# A minibinder on NADH-quinone oxidoreductase subunit E

The starting design is an 87-residue helical minibinder that lays its first and third helices against a bacterial NADH-quinone oxidoreductase subunit E. Structures and binding effects here are all inferred by computation, not observed in experiments.

Target sequence: MPETRLKKILSVFEGKRGGLVSILQRVQEEFGYLPEDALAEIADFLRLPASEVFSVATFYAHFYLTRRGDHLVRVCQGTACYVRGARDILETAQHRLGIKTGQTTKDYKYSLERVACVGSCAMAPVAMIDDDVHAKMTPLKMNELLAKNKEKGSEGGLP

Starting binder sequence: SLRLEFFLAILKLLENQHSLSFEQLKEILRILLEYGANSSDQKQQKVKVFVRFVYRRSEDKERFKRAFREVLDENPELKEIFDDVFQ

Predicted complex (target, then binder):
Amino acid sequence: MPETRLKKILSVFEGKRGGLVSILQRVQEEFGYLPEDALAEIADFLRLPASEVFSVATFYAHFYLTRRGDHLVRVCQGTACYVRGARDILETAQHRLGIKTGQTTKDYKYSLERVACVGSCAMAPVAMIDDDVHAKMTPLKMNELLAKNKEKGSEGGLP
Amino acid sequence: SLRLEFFLAILKLLENQHSLSFEQLKEILRILLEYGANSSDQKQQKVKVFVRFVYRRSEDKERFKRAFREVLDENPELKEIFDDVFQ
């Protein structure tokens, strides 16, 4: 029960001063993101307006308010990548996954993001899938990578 | 910091939207959405979550939604980003 897990986290902070950021970090560690219902309950627990809780959760980049995918697809949008067709790569990923940047697929296998320069313009255009860097991307290569990583998620990480 | 306190002030005004005229509500929404539009993909998504949150808790949901729609209609850049908030 998500409600039970949240109450257990909050009980650690009972009777203690402050703790909004610490509570948010613990909740995100447990659930992978900050559910709206959890934010409302955190606000009630701390006797804070919901706006204050949401402002902190929105302001800090490492907090997520939506559930994240098993795999993170990042497409470089740096100047060199843009000149060499990174927009087409991003559009291919969006079409294949059925989502816009910043979103997560309905089956929760993929999240899609744009990123700034990844440090090597000679490799442009660049995309990353989790920790794997892929250079000289094309729309065809993006389609192939997304098909391949779909099977990784279904195997549960076995070699 | 001043950025966090400014953002908090905008969100507090939206929580107390009853004290705002319709035009003031539109102006506060426009400011919030412009802040989101000039931010990362993730912060844009978070602004969308907050707008939905405020809408669901609004006493006059139709007034809020109409103000939001009018801001988008008047600001094509924001419409491209935020048109999917309510559908």
């Amino acid at each position: 029960m998500p409600e039970t897990r949240l109450k257990k986290i909050l009980s650690v902070f009972e009777g203690k001063r402050g703790g909004l950021v610490s509570i948010l970090q613990r909740v995100q560690e447990e659930f992978g993101y900050l559910p709206e219902d959890a934010l409302a309950e955190i606000a009630d627990f701390l006797r804070l307006p919901a706006s204050e809780v949401f402002s902190v959760a929105t302001f800090y980049a490492h907090f997520y308010l939506t559930r994240r995918g098993d795999h993170l697809v990042r497409v470089c949008q740096g100047t060199a990548c843009y000149v060499r067709g990174a927009r087409d790569i991003l559009e291919t990923a969006q079409h294949r996954l059925g989502i816009k940047t910043g979103q997560t697929t309905k089956d929760y296998k993929y999240s899609l993001e744009r990123v700034a320069c990844v440090g090597s313009c000679a490799m442009a255009p660049v995309a990353m899938i989790d920790d794997d860097v892929h250079a000289k991307m094309t729309p065809l290569k993006m389609n192939e990578l997304l098909a391949k990583n779909k099977e990784k998620g279904s195997e549960g990480g076995l070699p | 910091s001043l950025r966090l306190e400014f953002f908090l002030a905008i969100l507090k005004l939206l929580e107390n939207q009853h004290s705002l005229s319709f035009e003031q509500l539109k102006e506060i929404l426009r400011i919030l959405l412009e802040y989101g539009a000039n931010s990362s993909d993730q912060k844009q998504q978070k602004v969308k979550v907050f707008v939905r949150f405020v809408y669901r808790r609004s006493e006059d949901k139709e007034r809020f939604k109409r103000a939001f729609r009018e801001v988008l209609d008047e600001n094509p850049e924001l419409k491209e980003i935020f048109d999917d908030v309510f559908q």

On binder helix 1, Leu4, Phe7, Leu8 and Leu11 cover the target helix running from Ala50 to Phe59, while Glu15 hydrogen-bonds to Ser51 near its start. On helix 3, Asp41 meets the target's Thr101 and Arg114, and Lys46 hydrogen-bonds to the target backbone at Ala57, Tyr60 and Phe63. Further along, the binder's Phe50 and Phe53 rest on the target's Phe54, and its Arg56 and Arg57 form salt bridges with Glu36.

Each design below mutates the running best, which at first is this starting binder.

## Helix 3 beside the target's Glu36

Arg57Tyr is predicted to bind far more loosely than the running best. The binder's Arg57 pairs with the target's Glu36, and tyrosine has no positive charge to offer in its place. The mutant cannot be placed on the target with confidence, so the lost salt bridge is only a possible cause. Arg57 stays.

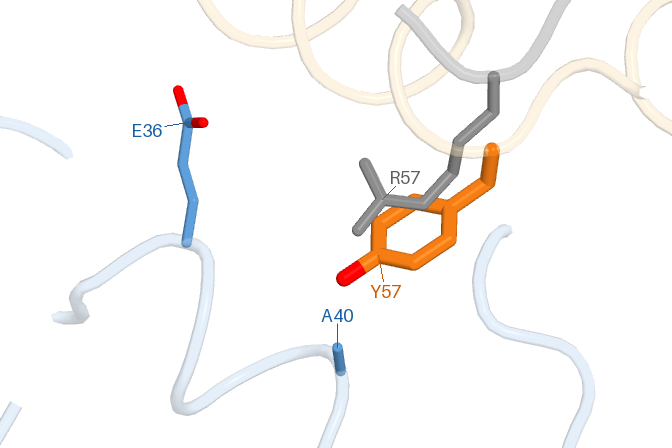
Arg57Tyr near the target's Glu36 and Ala40, with the old side chain in gray, the new one in orange and target residues in blue. Throughout, dashed lines are the polar contacts of just the one model drawn; the text goes by what most predictions agree on, which may be fewer bonds.

The model says Arg56Glu greatly weakens the interface. The binder's Arg56 also pairs with the target's Glu36, so the mutation puts an acid opposite an acid. Repulsion is a reasonable inference, though again there is no reliable docked structure to inspect. The starting design remains the running best.

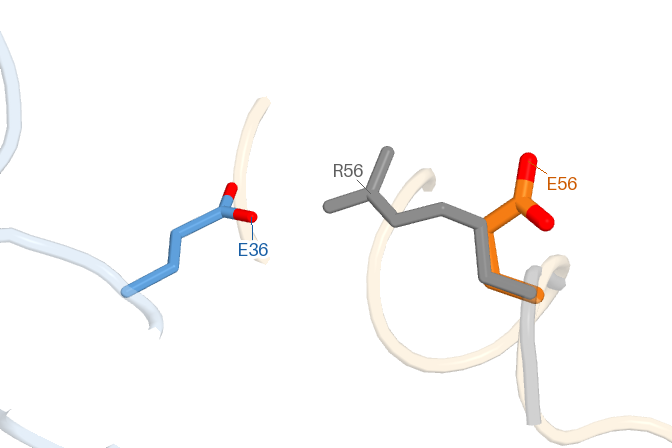
Arg56Glu beside the target's Glu36.

## The middle of helix 1

If Leu8Lys is tested, it is expected to come out far ahead of the running best. The binder's Leu8 lies against a polar patch of the target: Ser51, Glu52 and Ser55. Lysine gives up Ser51, keeps the other contacts and adds a salt bridge to Glu52. Its long hydrocarbon stem and charged tip plausibly suit this surface better than an entirely greasy side chain.

Helix 3 also makes new contacts, with Lys43 reaching the target's Phe59 and its backbone, and Lys46 touching Phe63. This design becomes the running best.

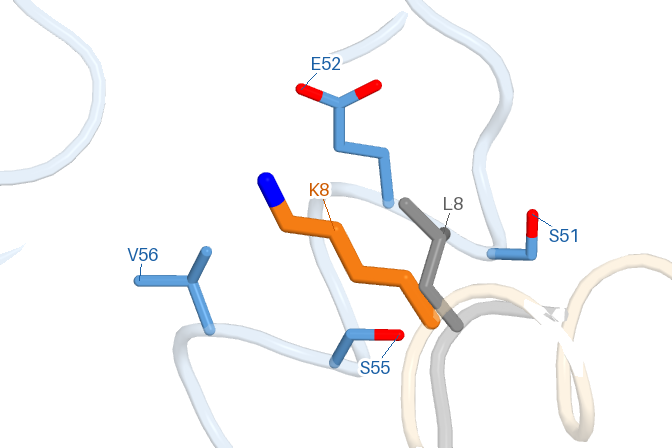
Leu8Lys with the target's Ser51, Glu52, Ser55 and Val56.

## The start of helix 3 and the length of helix 1

The binder bearing Gln42Lys is predicted to engage the target less tightly than the running best does. Gln42, on helix 3, now touches the target's Tyr64 and hydrogen-bonds to Glu113. Lysine might seem a natural partner for that glutamate, but it bonds to the backbone of Ala61 instead, keeping only the Tyr64 contact. The exchange does not clearly explain the drop, and Gln42 is retained.

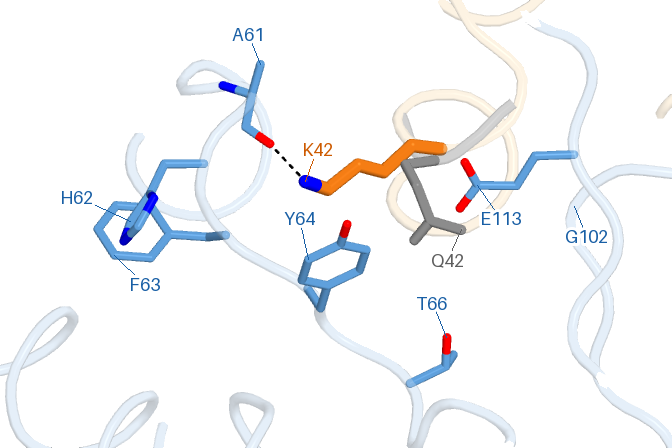
Gln42Lys among the target's Ala61, Tyr64 and Glu113.

When Leu4Met, Glu15Trp, Asp41Glu and Gln45Ser are introduced together, predicted binding is greatly weakened. On helix 1, Met4 spreads beyond the target's Phe59 to Ser55, Val56 and Tyr60. Trp15 still touches Ala50 and Ser51 but loses the hydrogen bonds glutamate makes there.

On helix 3, Glu41 keeps the salt bridge to the target's Arg114 but loses its backbone and Gly102, and the short Ser45 leaves Gly102 and only grazes Thr66. Lost hydrogen bonds may outweigh the extra packing, though no one mutation can be blamed. None is kept.

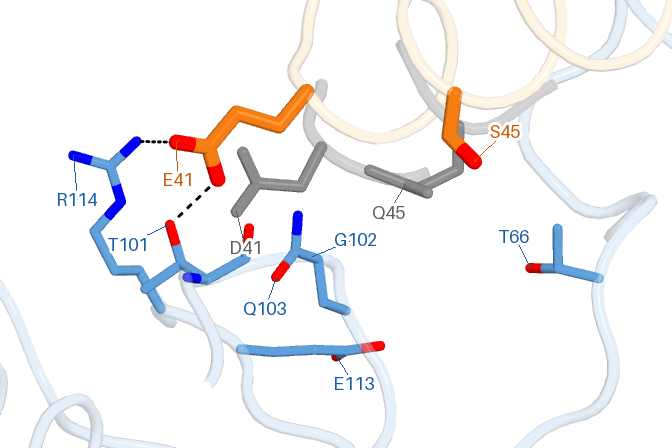
Asp41Glu and Gln45Ser near the target's Thr66, Thr101, Gly102 and Arg114.

As a result of Glu15Gly, a great deal of predicted affinity is lost. The binder's Glu15 hydrogen-bonds to the backbone of the target's Ala50 and Ser51, and to the Ser51 side chain. These residues begin a helix, where exposed backbone NH groups welcome a carboxylate, so Glu15 probably acts as a cap.

Glycine makes no lasting contact and is also a poor helix former. Further away, the binder's Arg3 slips off Phe59 and its Lys43 loses the backbone bond there. Glu15 stays.

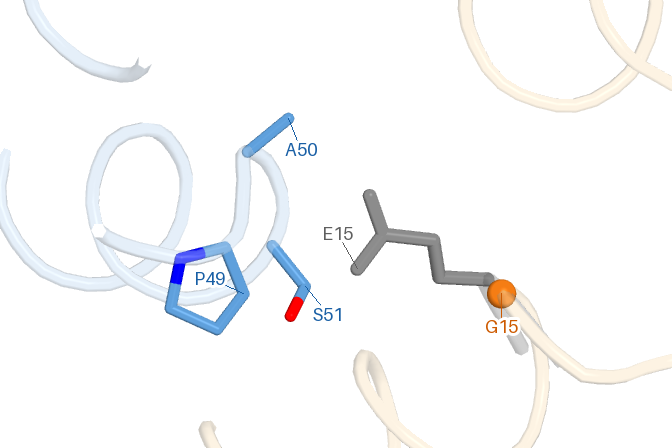
Glu15Gly opposite the target's Pro49, Ala50 and Ser51.

The combination of Phe7Tyr, Asp41Glu, Gln42Tyr and Phe53Tyr is predicted to bind more loosely than the running best. Tyr7 and Tyr53 touch the same target residues as the phenylalanines they replace, and their hydroxyls find no hydrogen bond across the interface. Tyr42 lies against the target's Tyr64, Gly102 and Glu113 without bonding to the glutamate. Glu41 holds on to Thr101 but loses Arg114. Thinner polar contacts along these loops may account for the result, and the set is dropped.

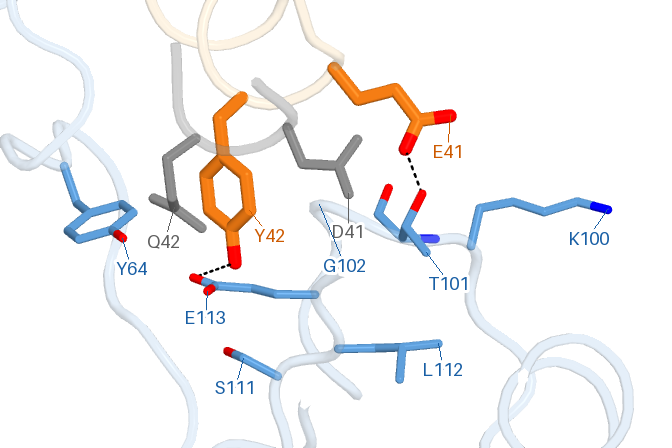
Gln42Tyr and Asp41Glu with the target's Tyr64, Thr101, Gly102 and Glu113.

According to the model, Leu11Phe, Glu15Asp, Asp41Glu and Lys43Gln together weaken the interface severely. Phe11 keeps the target's Ser51 and Phe54 but loses Ser55. Asp15 has glutamate's charge on a shorter arm and merely brushes Ser51, which suggests that reach matters here. Glu41 again loses Arg114, and Gln43 leaves Phe59 for a backbone bond to Thr58. The losses are spread over both binder helices and cannot be separated. The running best still carries Leu8Lys alone.

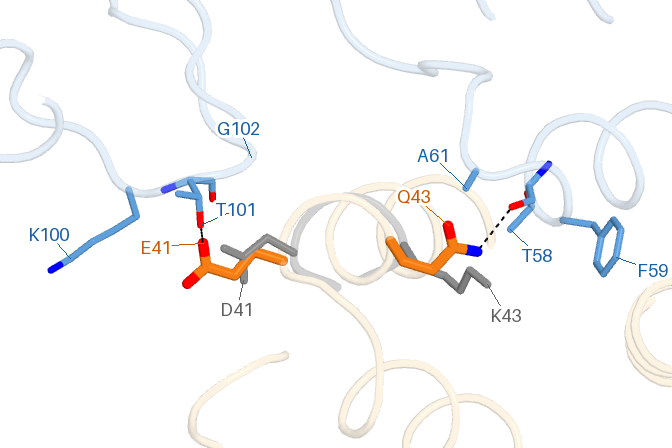
Asp41Glu and Lys43Gln near the target's Thr58, Phe59 and Thr101, with the old binder laid onto the new pose.

If Leu4Phe, Lys12Arg, Gln45Glu and Phe53Trp are tested together, they are expected to come out ahead of the running best. Where the binder's Leu4 touches just Phe59, Phe4 also covers the target's Ser55 and Val56. Glu45 keeps Gly102 and adds a hydrogen bond to Gln103. Trp53 sets a larger ring against the same Glu36, Ala50 and Phe54, while Arg12, like the lysine before it, hardly reaches Ser51.

Broader aromatic cover and the new hydrogen bond are plausible contributors, but neither is tested alone. The binder's Gln42 lets go of Glu113, so that contact appears dispensable. All four mutations join Lys8 in the new running best.

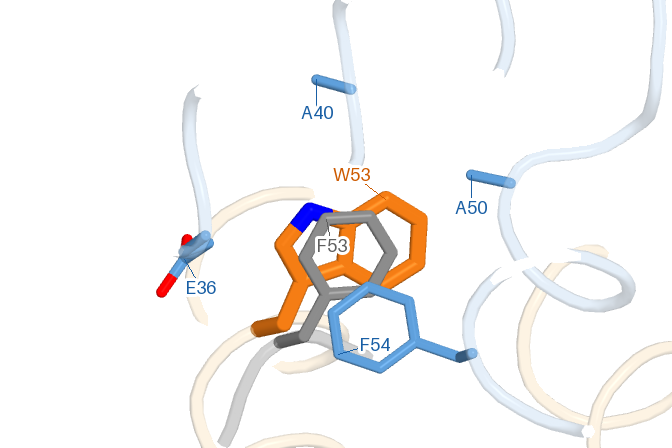
Phe53Trp against the target's Glu36, Ala50 and Phe54.

The binder bearing Glu15Ser, Asp41His, Gln42Tyr and Asp84Trp is predicted to engage the target far less tightly than the running best does. Ser15 appears too short to cap the target helix and only skims Ser51. His41 touches Thr101 but forfeits both the hydrogen bond to it and the salt bridge to Arg114. On binder helix 5, Trp84 loses aspartate's bond to the target's Gln103.

Tyr42 does gain a hydrogen bond to Glu113, in place of one to the Gly102 backbone. That seems little compensation for removing acids that all have partners, and the design is set aside.

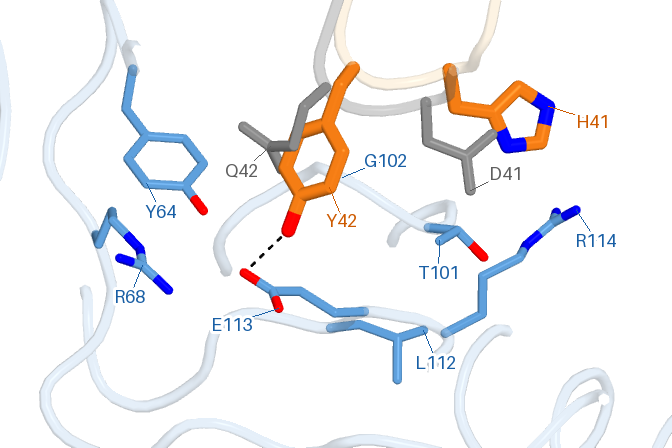
Gln42Tyr and Asp41His among the target's Tyr64, Thr101, Glu113 and Arg114.

## Facing the two ends of the target's Ala50–Phe59 helix

When Lys46Met, Val49Glu, Trp53Arg and Glu80Gln are introduced together, modelled binding is sharply weakened. No trustworthy pose emerges, so any explanation rests on the old contacts.

The binder's Lys46 bonds to the target backbone at Ala57, Thr58, Tyr60 and Phe63, which methionine's side chain cannot reproduce. Val49 and Trp53 cover the target's hydrophobic Leu65 and Phe54, and both become charged. Glu80, on helix 5, meets Lys100 through a backbone hydrogen bond, so its replacement is harder to judge. Nothing is carried forward.

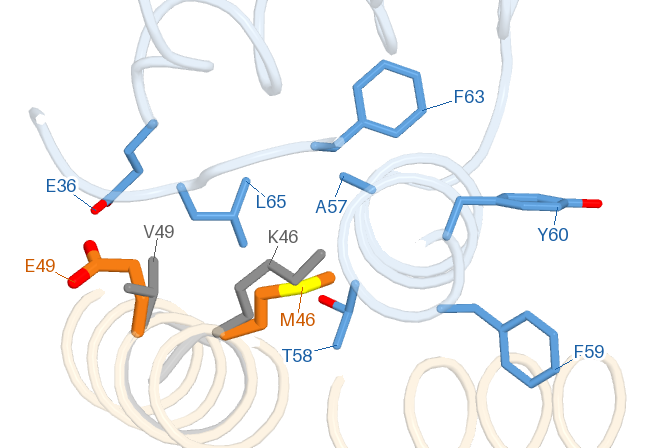
Lys46Met and Val49Glu near the target's Ala57, Thr58, Phe63 and Leu65, with the variant laid onto the earlier design's pose.

As a result of Glu15Lys, predicted affinity falls steeply. Lysine has the length to reach the target's Ala50 and Ser51, yet it makes only glancing contact and none of glutamate's hydrogen bonds. That fits the capping idea, since a positive hydrogen-bond donor is poorly matched to backbone NH groups. Elsewhere, the binder's Trp53 gains a bond to Glu36 and its Leu11 loses Phe54. Glu15 is kept.

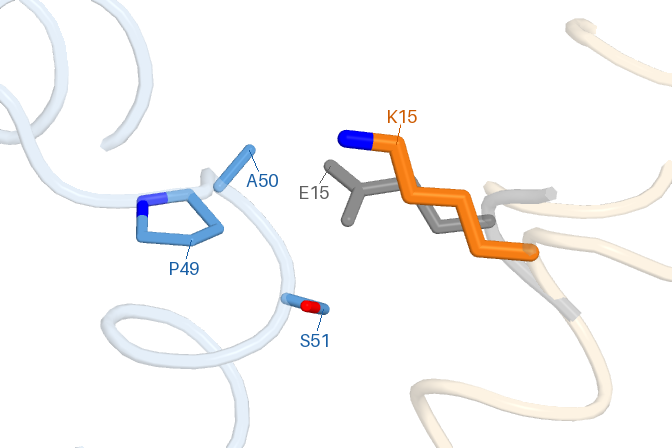
Lys15 in place of Glu15, facing the target's Pro49, Ala50 and Ser51.

Lys46Tyr is expected to bind far more loosely than the running best. The binder's Lys46 sits where the target helix ends and turns into a loop, a place where backbone carbonyls can gather around an ammonium group.

Tyrosine touches Thr58 and the stretch from Tyr64 to Thr66, and bonds to the backbone of Phe63 and Leu65. However, it abandons the bonds to Ala57, Thr58 and Tyr60, and the binder's Phe7 and Lys43 both lose the target's Phe59. Extra surface contact seems no substitute for the lysine's network, so Lys46 stays.

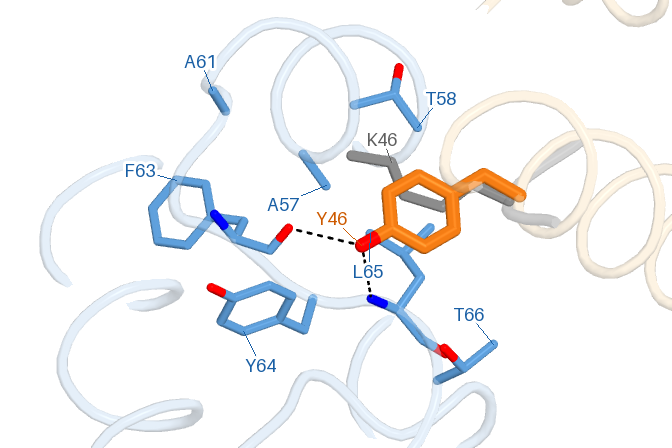
Lys46Tyr with the target's Ala57, Thr58, Phe63, Tyr64, Leu65 and Thr66.

The model says Lys46Arg greatly weakens the interface. Arginine preserves the charge and the backbone bonds to the target's Thr58, Tyr60 and Phe63, while trading Ala57 for Ala61. So modest a change in contacts does not explain so large a drop. One inference, consistent with the tyrosine and methionine designs, is that the site needs lysine's compact charged tip, which a broad, flat guanidinium cannot mimic. The running best is unchanged.

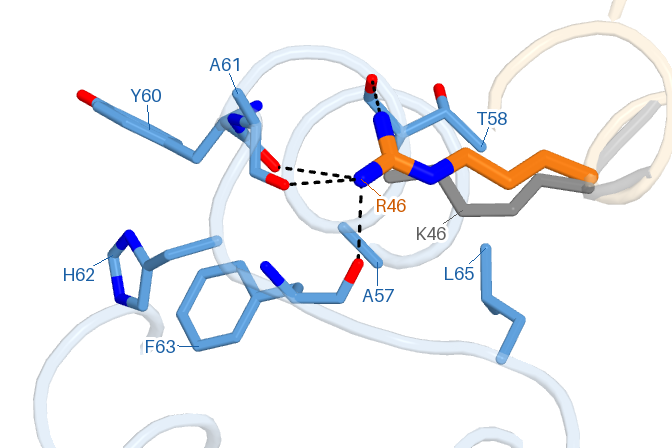
Lys46Arg amid the target's Ala57, Thr58, Tyr60, Ala61 and Phe63.

## The edges of the interface

If Arg3Ser is tested, it is expected to come out about level with the running best. Arg3, near the start of binder helix 1, leans on the target's Phe59, which serine scarcely reaches. The binder's Phe4, Phe7 and Lys43 also contact that residue, perhaps making the arginine redundant. With no clear gain, Arg3 is retained.

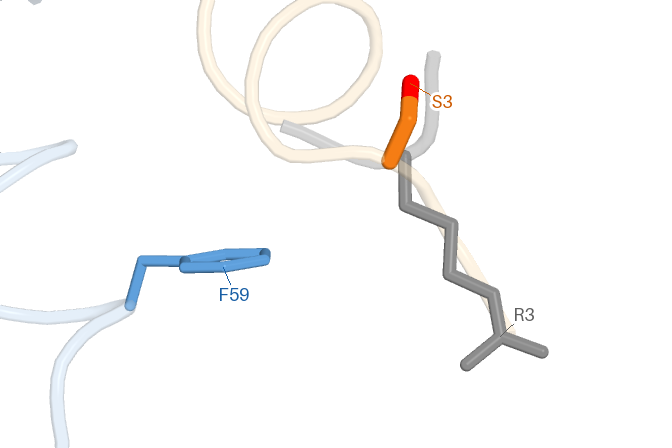
Arg3Ser beside the target's Phe59.

The binder bearing Arg12Gln, Glu15Gln, Lys48Ile and Arg57Met is predicted to engage the target less tightly than the running best does. Gln12 remains marginal at the target's Ser51. Gln15 preserves the hydrogen bonds to Ser51 but lacks the charge and the bond to the Ala50 backbone. Ile48 removes a positive charge close to the target's Lys100 without forming a contact of its own.

In this running best, Arg57 no longer has a stable target partner, and Met57 finds none either. A weaker cap at position 15 could explain the decline, but the mutations are not separated and none is adopted.

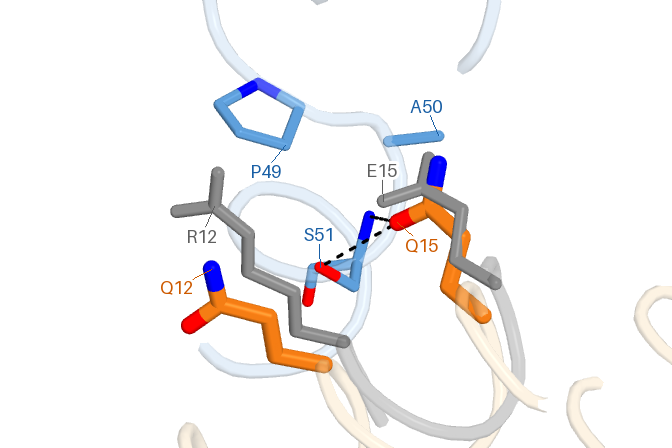
Glu15Gln and Arg12Gln near the target's Pro49, Ala50 and Ser51.

## The whole interface

The best design overall combines Leu8Lys with Leu4Phe, Lys12Arg, Gln45Glu and Phe53Trp. It is predicted to bind far better than the starting design, with a confidently modelled interface.

Final binder sequence: SLRFEFFKAILRLLENQHSLSFEQLKEILRILLEYGANSSDQKQEKVKVFVRWVYRRSEDKERFKRAFREVLDENPELKEIFDDVFQ

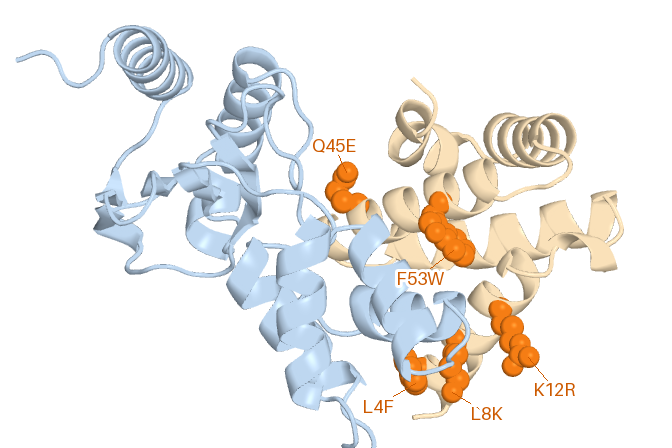
The final complex, with the target in pale blue, the binder in pale orange and side chains that differ from the start as orange spheres.

Above all, the predictions favor matching both ends of the target's Ala50–Phe59 helix, with glutamate at binder position 15 and lysine at 46. Every design that replaces either is predicted to bind less well, even with arginine at 46. Along that helix, they favor lysine over leucine at binder position 8, beside the target's Glu52, although the salt bridge itself does not persist in the final model.

The best model covers the target's Phe54, Phe59 and Leu65 with hydrophobic side chains at binder positions 4, 7, 11, 49, 50 and 53. Phe4 and Trp53 are favored only as part of a group, as is Glu45 beside the target's Gln103. Around the rim, the predictions favor keeping the binder's Gln42, its Asp41 opposite Arg114 and its Arg56 opposite Glu36, while position 3 tolerates serine.

They argue against an acid at binder position 56, tyrosine at 57, and trading well-placed backbone hydrogen bonds for bulk.